Biochemist: The target is a YlxQ family RNA-binding protein from Bacillales: MKKQSNWESILGLAQRAGKIISGEELVVREIRRKKARLVLLAGDASENTKKKITDKAHYYKVPVVFVDNRASLGHAIGKEHRVTAAVLDEGFANKLIAILGQ

The starting nanobody, numbered sequentially along its chain, is: QVQLQESGGGLVAAGGSLRLSCAASGNSVLPNAMGWYRQAPGKERELVASIIVIGNTNYADSVKGRFTISRDNAKNTVYLAMASLKPEDTAVYYCAAQHSIWAKKPLSPSGDNDYWGQGTQVTVSS

The two are predicted to dock like this:
């Protein structure tokens, strides 16, 4: 039985607090609007999606963390599959960065 | 914790080929950078090749054109295809991985990495 990790619990809390958006177009929009504080990206996202998201995040100096696949990311935010999501709250983002940037 | 397991080393004649594999396991967060270092007897460990999640690669000058690094993110596995092997390629090859919030950051020559494999011996006979 796989135990839920600390980052998954924090991301779930952020989703319930209305501080997560998901989907490629929405993530790009919130990066461009300087509202995204952290981007999560599934390693099995298409090459085009990975390039688009990481280039935008790089330009706007937004951190990116990779999760293994879209099922893992989706599950953490109460969805089936999601290739990308953004954290819009600095507090949640900083907590996740502290855990995941290790 | 991430655990790294190398395989594919061995003895090969000069001019030959080998393919190293390194599987990462242990959590659902992917290391953004993975790659290979090597250490020959009496020499310092050196970076051989690095690859990041988005596919960008970099290589030591001594192996460019002969070695190819690739990565399968779904299997969290990195590969080193070594061709045109020379006796000076003889070394213990170490897999390494690094977490970073900066998606384009490759492994560094310094070798200050979060995780290391135990190493696999590659011996190239003349």
């Amino acid at each position: 039985m796989k135990k839920q990790s600390n980052w998954e619990s924090i991301l779930g809390l952020a989703q319930r607090a209305g501080k997560i958006i998901s989907g490629e177009e929405l993530v790009v929009r919130e990066i461009r609007r300087k509202k995204a504080r952290l981007v999560l990206l599934a390693g099995d996202a298409s090459e085009n999606t990975k390039k688009k998201i990481t280039d935008k995040a790089h330009y706007y100096k937004v951190p990116v963390v990779f999760v293994d696949n879209r099922a893992s990311l989706g599950h953490a935010i109460g969805k089936e599959h999601r290739v990308t999501a953004a954290v819009l709250d600095e507090g949640f983002a900083n907590k996740l960065i502290a855990i995941l940037g290790q | 914790q991430v655990q790294l397991q190398e395989s594919g080393g061995g003895l090969v004649a000069a001019g030959g080929s080998l393919r190293l594999s390194c599987a990462a396991s242990g959590n659902s967060v992917l290391p953004n950078a993975m790659g290979w270092y090597r250490q020959a007897p009496g020499k310092e460990r050196e970076l051989v090749a690095s690859i990041i999640v988005i596919g960008n690669t970099n290589y030591a000058d001594s192996v460019k054109g002969r070695f190819t690094i690739s990565r399968d993110n779904a299997k969290n596995t990195v590969y080193l295809a070594m061709a045109s092997l020379k006796p000076e390629d003889t070394a213990v090859y170490y897999c390494a991985a690094q977490h970073s919030i900066w998606a384009k950051k490759p492994l560094s020559p310094s070798g200050d990495n979060d995780y290391w494999g135990q190493g696999t011996q590659v011996t190239v006979s003349s």

Structural biologist: All the structures and binding changes here are computed predictions, not laboratory measurements.

Biochemist: What does Ser28→Ala/Lys104→Phe do to the nanobody?

Structural biologist: Ser28, in CDR1, hydrogen-bonds to target Trp7 and pairs backbones with Asp68. Lys104, in CDR3, forms a salt bridge with target Asp55 and rests against His58. Predicted affinity is essentially unchanged, so the starting design remains the baseline. Ala28 keeps only the backbone bond, while Phe104 lies against target Phe66 instead. New nonpolar contacts may offset the lost polar ones.

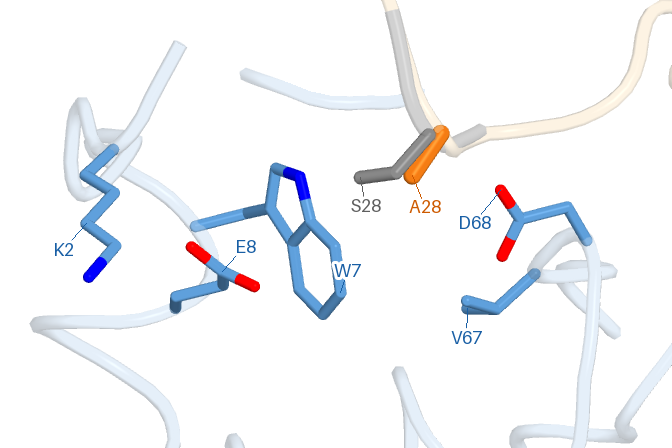
Ser28→Ala near target Trp7 and Asp68, with the old side chain gray, the new one orange and target residues blue. These views use one predicted model apiece and draw its polar contacts as dashes; only those that persist from model to model count as bonds in the text.

Biochemist: What about Leu30→Trp?

Structural biologist: This CDR1 leucine pairs its backbone with target Phe66, on a strand, and nestles against Phe66, Val67 and Asp68. Computed binding goes down, and the mutant has no reliable docking arrangement. The indole may be too bulky for the space leucine fills.

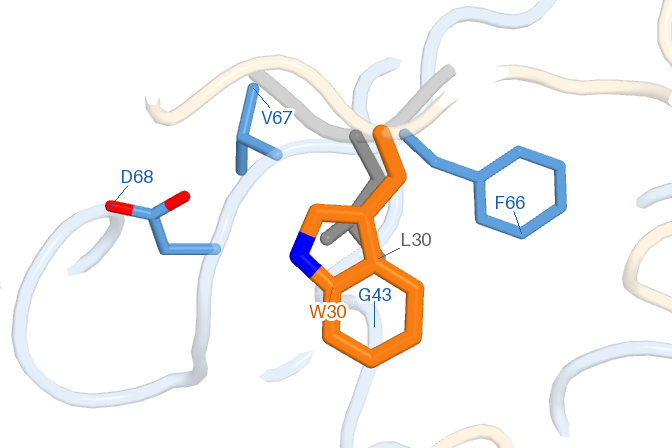
Leu30→Trp beside target Phe66, Val67 and Asp68.

Biochemist: And Asp114→Gln, in CDR3?

Structural biologist: Asp114 only grazes the target's last residue, Gln102. The predicted effect is strongly negative, with no dependable placement of the nanobody. So faint a contact doesn't explain the drop.

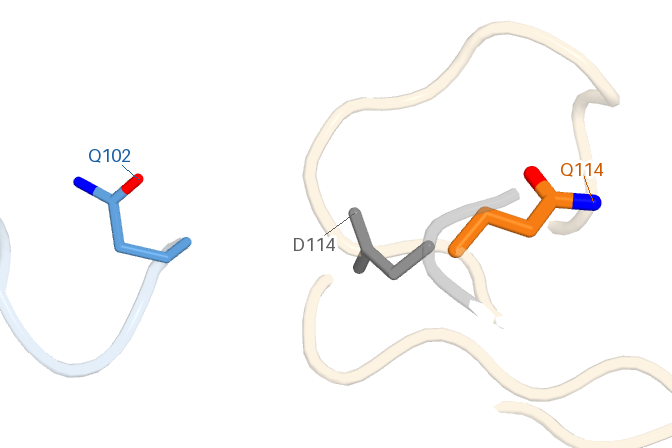
Asp114→Gln near target Gln102, with the mutant overlaid on the baseline's pose.

Biochemist: How does Ser28→His/Val29→Ile fare?

Structural biologist: Ser28 has its bonds to target Trp7 and Asp68, while Val29 just brushes Trp7, Leu100 and the Val65 to Val67 stretch. Predicted affinity rises, and this mutant becomes the baseline. His28 keeps the backbone pairing and also hydrogen-bonds to and leans on target Asp68 and Ser72. Ile29 settles against Trp7, Val65 and Leu100, and the nanobody's Asn27 gains a backbone hydrogen bond to Trp7. Better polar pairing and fuller hydrophobic packing could both contribute.

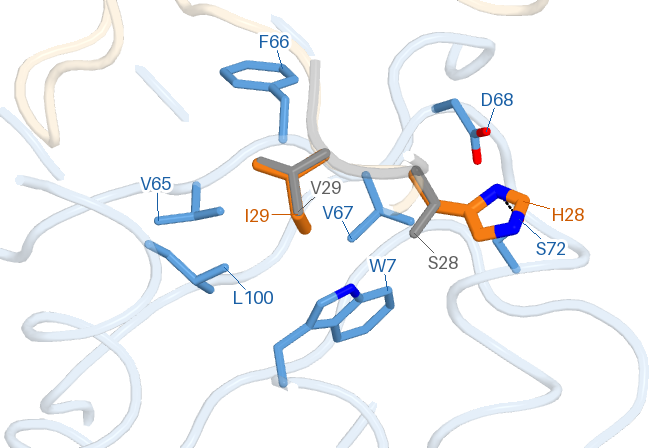
Ser28→His/Val29→Ile among target Trp7, Val65, Asp68, Ser72 and Leu100.

Biochemist: What happens with Ile29→Leu/Lys104→Asn?

Structural biologist: Ile29 occupies that hydrophobic patch, and Lys104 is salt-bridged to target Asp55. The pair is expected to reduce affinity. Leu29 retains only Trp7, and Asn104 trades the salt bridge for a hydrogen bond and contact with target His58. The nanobody's Leu30 also loses Val67. Either the different branching or the missing charge could be responsible.

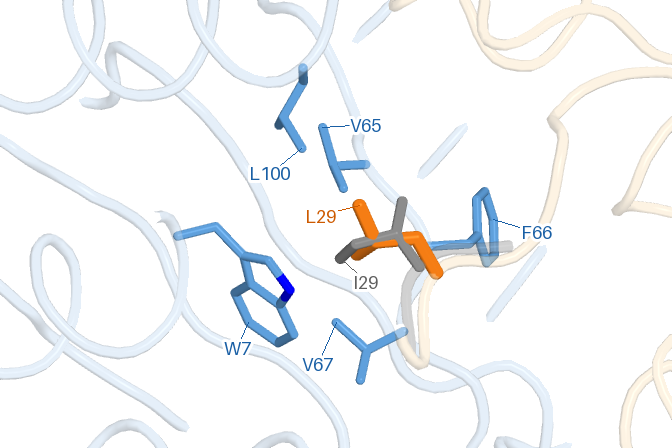
Ile29→Leu near target Trp7, Val65 and Leu100.

Biochemist: And Val53→Ile, in CDR2?

Structural biologist: Val53 sits against target Phe66. Computed binding holds about level, and the baseline stays. Ile53 touches the same ring, but its nanobody neighbour Ile54 loses contact with it, so the extra carbon seems to bring no net gain.

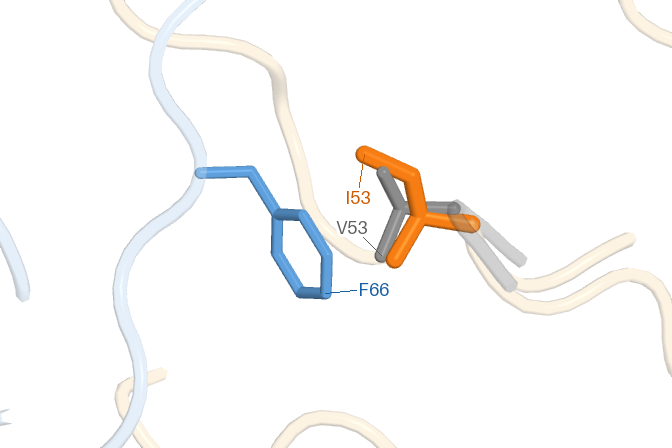
Val53→Ile beside target Phe66.

Biochemist: What does Ile29→Gly do?

Structural biologist: Ile29 lies between target Trp7, Val65 and Leu100. Predicted affinity falls sharply, and the binding position becomes uncertain. Glycine offers nothing to cover that hydrophobic patch and probably loosens CDR1 too.

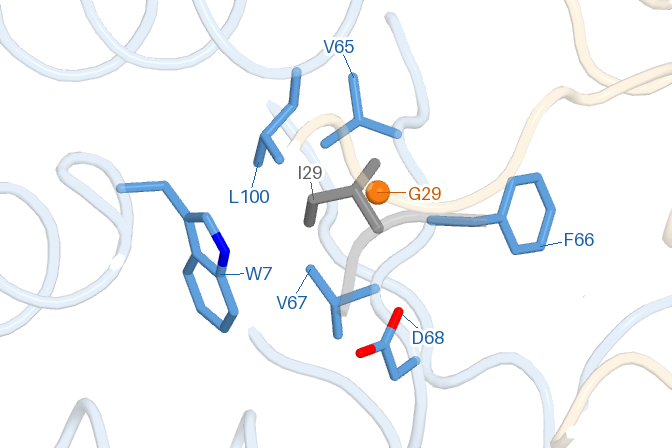
Ile29→Gly near target Trp7, Val65 and Leu100.

Biochemist: How about His28→Leu?

Structural biologist: His28 hydrogen-bonds to target Asp68 and Ser72, besides its backbone pairing. This substitution is expected to hurt. Leu28 still pairs backbones with Asp68 and touches it, but the side-chain hydrogen bonds and the Ser72 contact disappear, as does nanobody Asn27's bond to Trp7. That suggests histidine contributes through its polar ring, beyond its bulk.

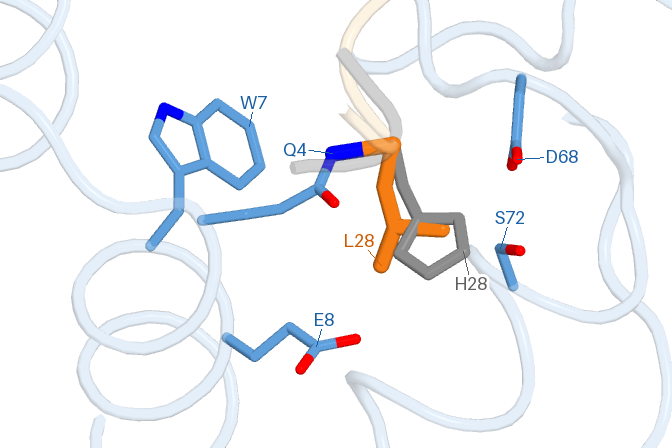
His28→Leu near target Trp7, Asp68 and Ser72.

Biochemist: And Leu30→Tyr/Val53→Arg?

Structural biologist: Both original residues contact target Phe66, and Leu30 also reaches Val67 and Asp68. Computed binding goes down steeply, with no trustworthy model of the complex. Tyrosine may crowd the strand, as tryptophan might have, or arginine may bring charge to a nonpolar contact. This mutant can't separate the two.

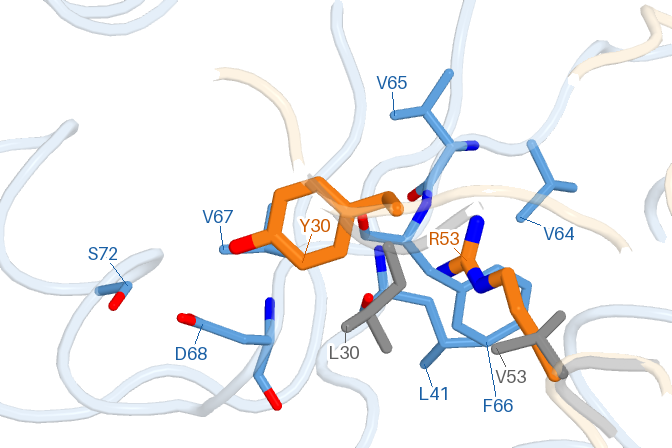
Leu30→Tyr/Val53→Arg near target Phe66, Val67 and Asp68, overlaid on the baseline's pose.

Biochemist: What about Asp114→Asn?

Structural biologist: In this baseline, Asp114 has no lasting contact with the target. The predicted effect is positive, and the substitution is carried forward. Asn114 makes no consistent contact either, though the nanobody's Ala103 now meets target Thr54. An indirect effect on CDR3 is possible. Charge removal alone is an unlikely explanation, since glutamine is also neutral and fared so poorly in the starting design.

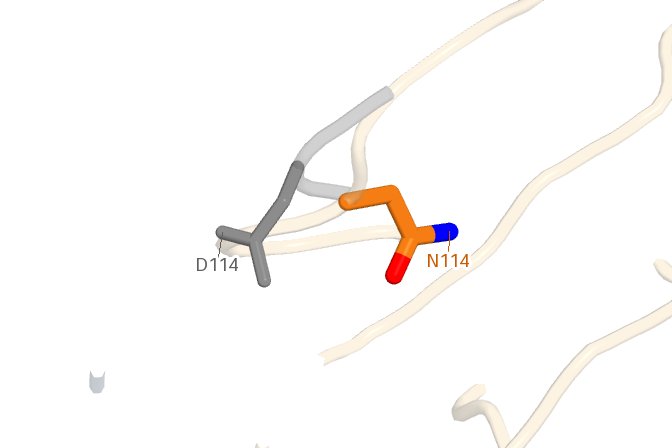
Asp114→Asn, with no target residue close enough to be drawn.

Biochemist: What does Ile29→Gly do on this baseline?

Structural biologist: Ile29 still contacts target Trp7, Val65 and Leu100. Predicted affinity again falls a long way, and the docking is unresolved. Asn114 evidently can't make up for the missing hydrophobic side chain.

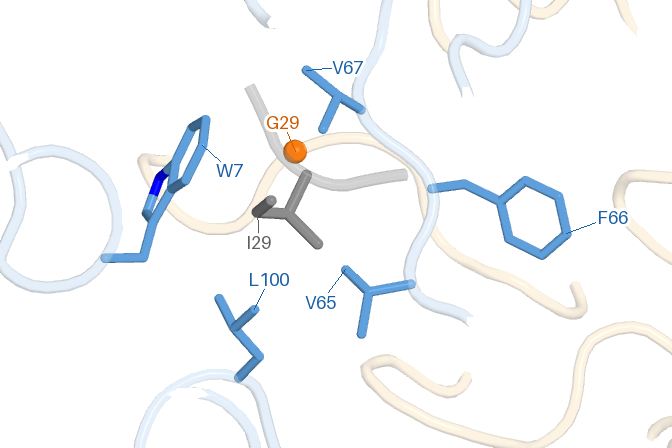
Ile29→Gly near target Trp7, Val65 and Leu100, overlaid on the baseline's pose.

Biochemist: And Leu30→Asn?

Structural biologist: Leu30 still lies along the target from Phe66 to Asp68. The substitution is expected to hurt badly, and no convincing bound arrangement emerges. Asparagine is close to leucine in shape but polar, so the site probably needs nonpolar character as well as the right size.

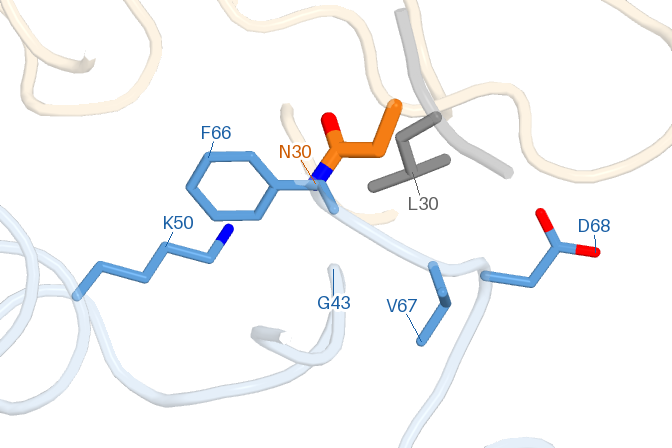
Leu30→Asn beside target Phe66, Val67 and Asp68.

Biochemist: How does Ile54→Glu, in CDR2, turn out?

Structural biologist: The nanobody's Ile54 rests against Lys50 and Thr54 on a target helix. Computed binding goes up, making this the new baseline. Glu54 hydrogen-bonds to target Thr54, and the nanobody's Lys104 now touches that threonine too. The carboxylate sits near the like-charged target Asp55, but the hydrogen bond on this polar face may outweigh the repulsion.

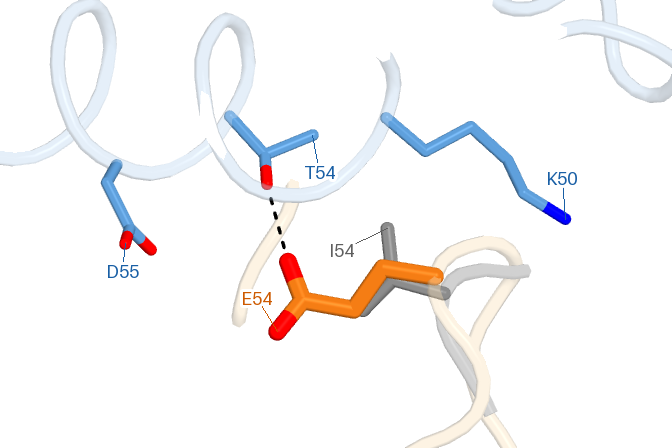
Ile54→Glu near target Lys50, Thr54 and Asp55.

Biochemist: What about Asn32→Ile?

Structural biologist: Asn32, in CDR1, touches target Phe66. The predicted effect is large and negative. Ile32 still meets the ring, but the nanobody's Ala103 loses it, and framework Asn73 loses its contact and hydrogen bond with target Gly43. The branched side chain may shift the surrounding loops, costing more than its hydrophobicity gains.

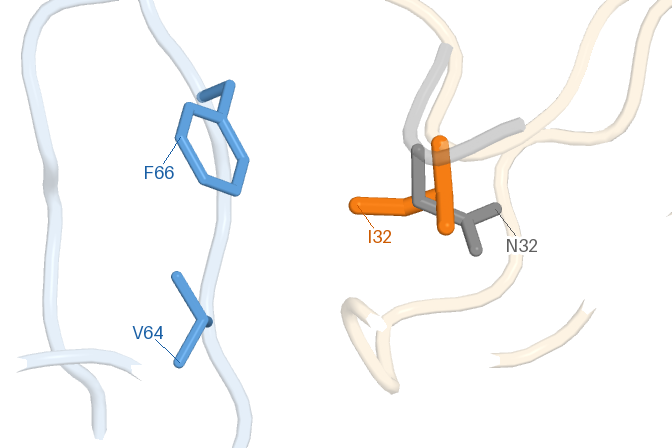
Asn32→Ile near target Val64 and Phe66.

Biochemist: And Leu30→Thr?

Structural biologist: Leu30 has its backbone bond to target Phe66 and its packing from there to Asp68. This is expected to reduce affinity greatly. Thr30 keeps the bond and contact with Phe66 and hydrogen-bonds to Asp68, but no longer covers Val67. Meanwhile the nanobody's His28 loses its side-chain bonds to Asp68 and Ser72. Threonine may compete with histidine for the aspartate while filling leucine's space poorly.

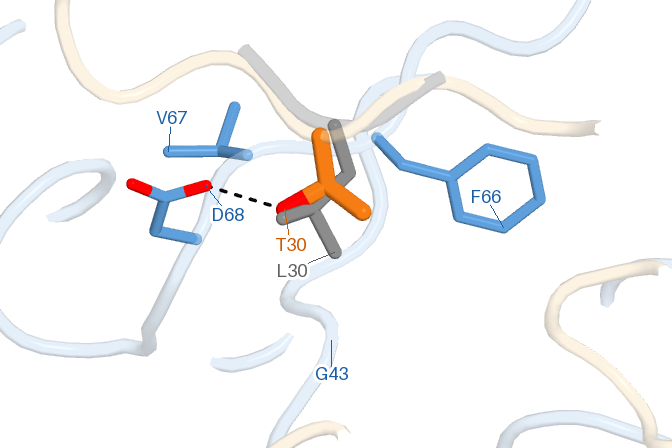
Leu30→Thr beside target Phe66, Val67 and Asp68.

Biochemist: What happens with Ala103→Gln?

Structural biologist: This CDR3 alanine tucks against target Thr54, Val64 and Phe66. Predicted affinity falls markedly. Gln103 finds no stable partner, and the nanobody also loses Asn32's contact with Phe66 and Lys104's with Thr54. A space that suits a methyl group is probably too tight for a long polar side chain.

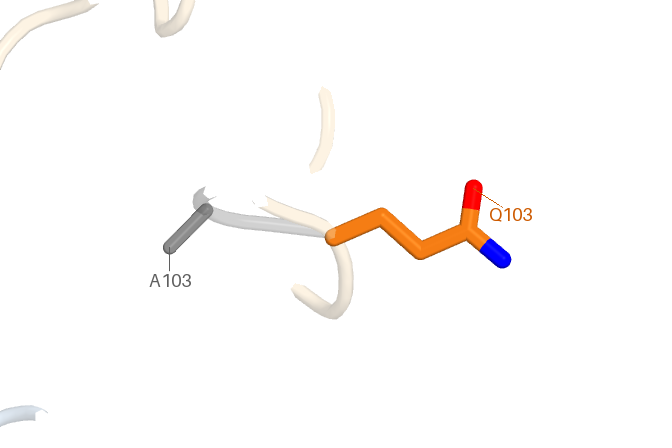
Ala103→Gln, with the old binder overlaid on the new pose and no target residue close enough to be drawn.

Biochemist: And His28→Ser/Trp102→Phe?

Structural biologist: His28 bonds to target Asp68 and Ser72, while Trp102, in CDR3, lies against Lys61 and Pro63 in a target loop. Computed binding goes down drastically, leaving the nanobody's placement in doubt. Serine probably can't reach as histidine does, and phenylalanine offers less surface than tryptophan. The starting design docked with Ser28, which casts some suspicion on Phe102, but neither is isolated here.

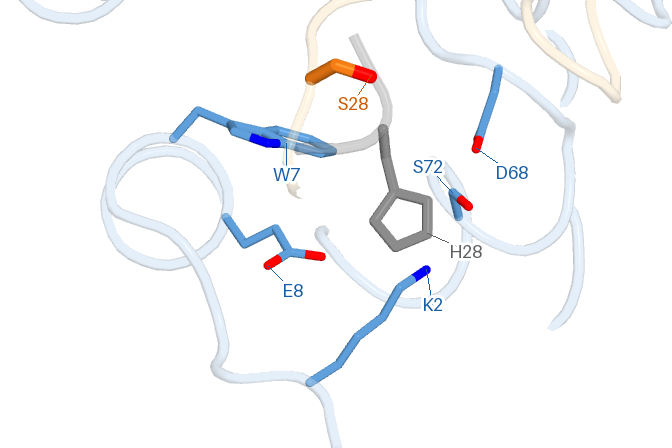
His28→Ser near target Trp7, Asp68 and Ser72, overlaid on the baseline's pose.

Biochemist: What about Lys104→Pro?

Structural biologist: Lys104 runs along target Thr54, Asp55 and His58, forming a salt bridge with Asp55. The predicted effect is heavily negative. Pro104 makes no sustained contact, and the nanobody also loses Glu54's bond to target Thr54 and Asn27's to Trp7. Since an earlier mutant with Phe104 held level without the salt bridge, proline's backbone constraint and short reach may matter more than the lost charge.

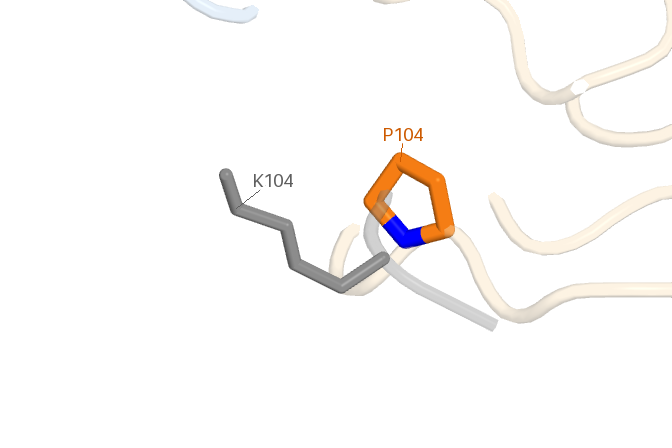
Lys104→Pro, with the old binder overlaid on the new pose and no target residue close enough to be drawn.

Biochemist: Which design comes out best overall?

Structural biologist: The one carrying Ser28→His/Val29→Ile/Ile54→Glu/Asp114→Asn. Its predicted affinity is far above the starting design's, and its interface is modelled with confidence. Its sequence is: QVQLQESGGGLVAAGGSLRLSCAASGNHILPNAMGWYRQAPGKERELVASIIVEGNTNYADSVKGRFTISRDNAKNTVYLAMASLKPEDTAVYYCAAQHSIWAKKPLSPSGDNNYWGQGTQVTVSS

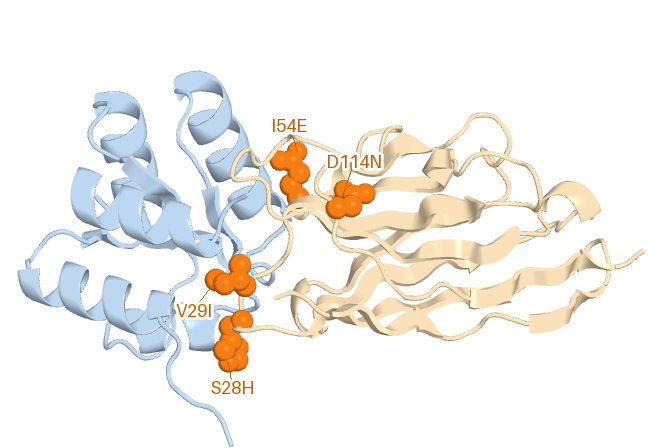
The whole final complex, with the target pale blue, the nanobody pale orange and the side chains that differ from the start as orange spheres.

Biochemist: So what does this target want from a binder?

Structural biologist: The predictions favor backbone pairing along the target's Val64 to Asp68 stretch, supplied by nanobody His28, Leu30 and Ile101, with closely fitted side chains around it. In CDR1, that means a hydrogen-bonding histidine at 28 for target Asp68 and Ser72, isoleucine at 29 for the Trp7, Val65 and Leu100 patch, and leucine at 30. Target Phe66 is also flanked by the nanobody's Asn32, valine or isoleucine at 53, and a small alanine at 103.

On the target helix bearing Thr54 and Asp55, the predictions favor Glu54 as a hydrogen-bond acceptor, with Lys104 supplying reach and an opposite charge. Trp102 is best kept against target Lys61 and Pro63, and Asn114 is favored for reasons the contacts don't reveal.

They argue against leucine at 28, glycine at 29, aromatic or polar replacements at 30, isoleucine at 32, glutamine at 103 or 114, and proline at 104. Keeping or adding a contact at one position is not expected to help if its neighbours lose theirs.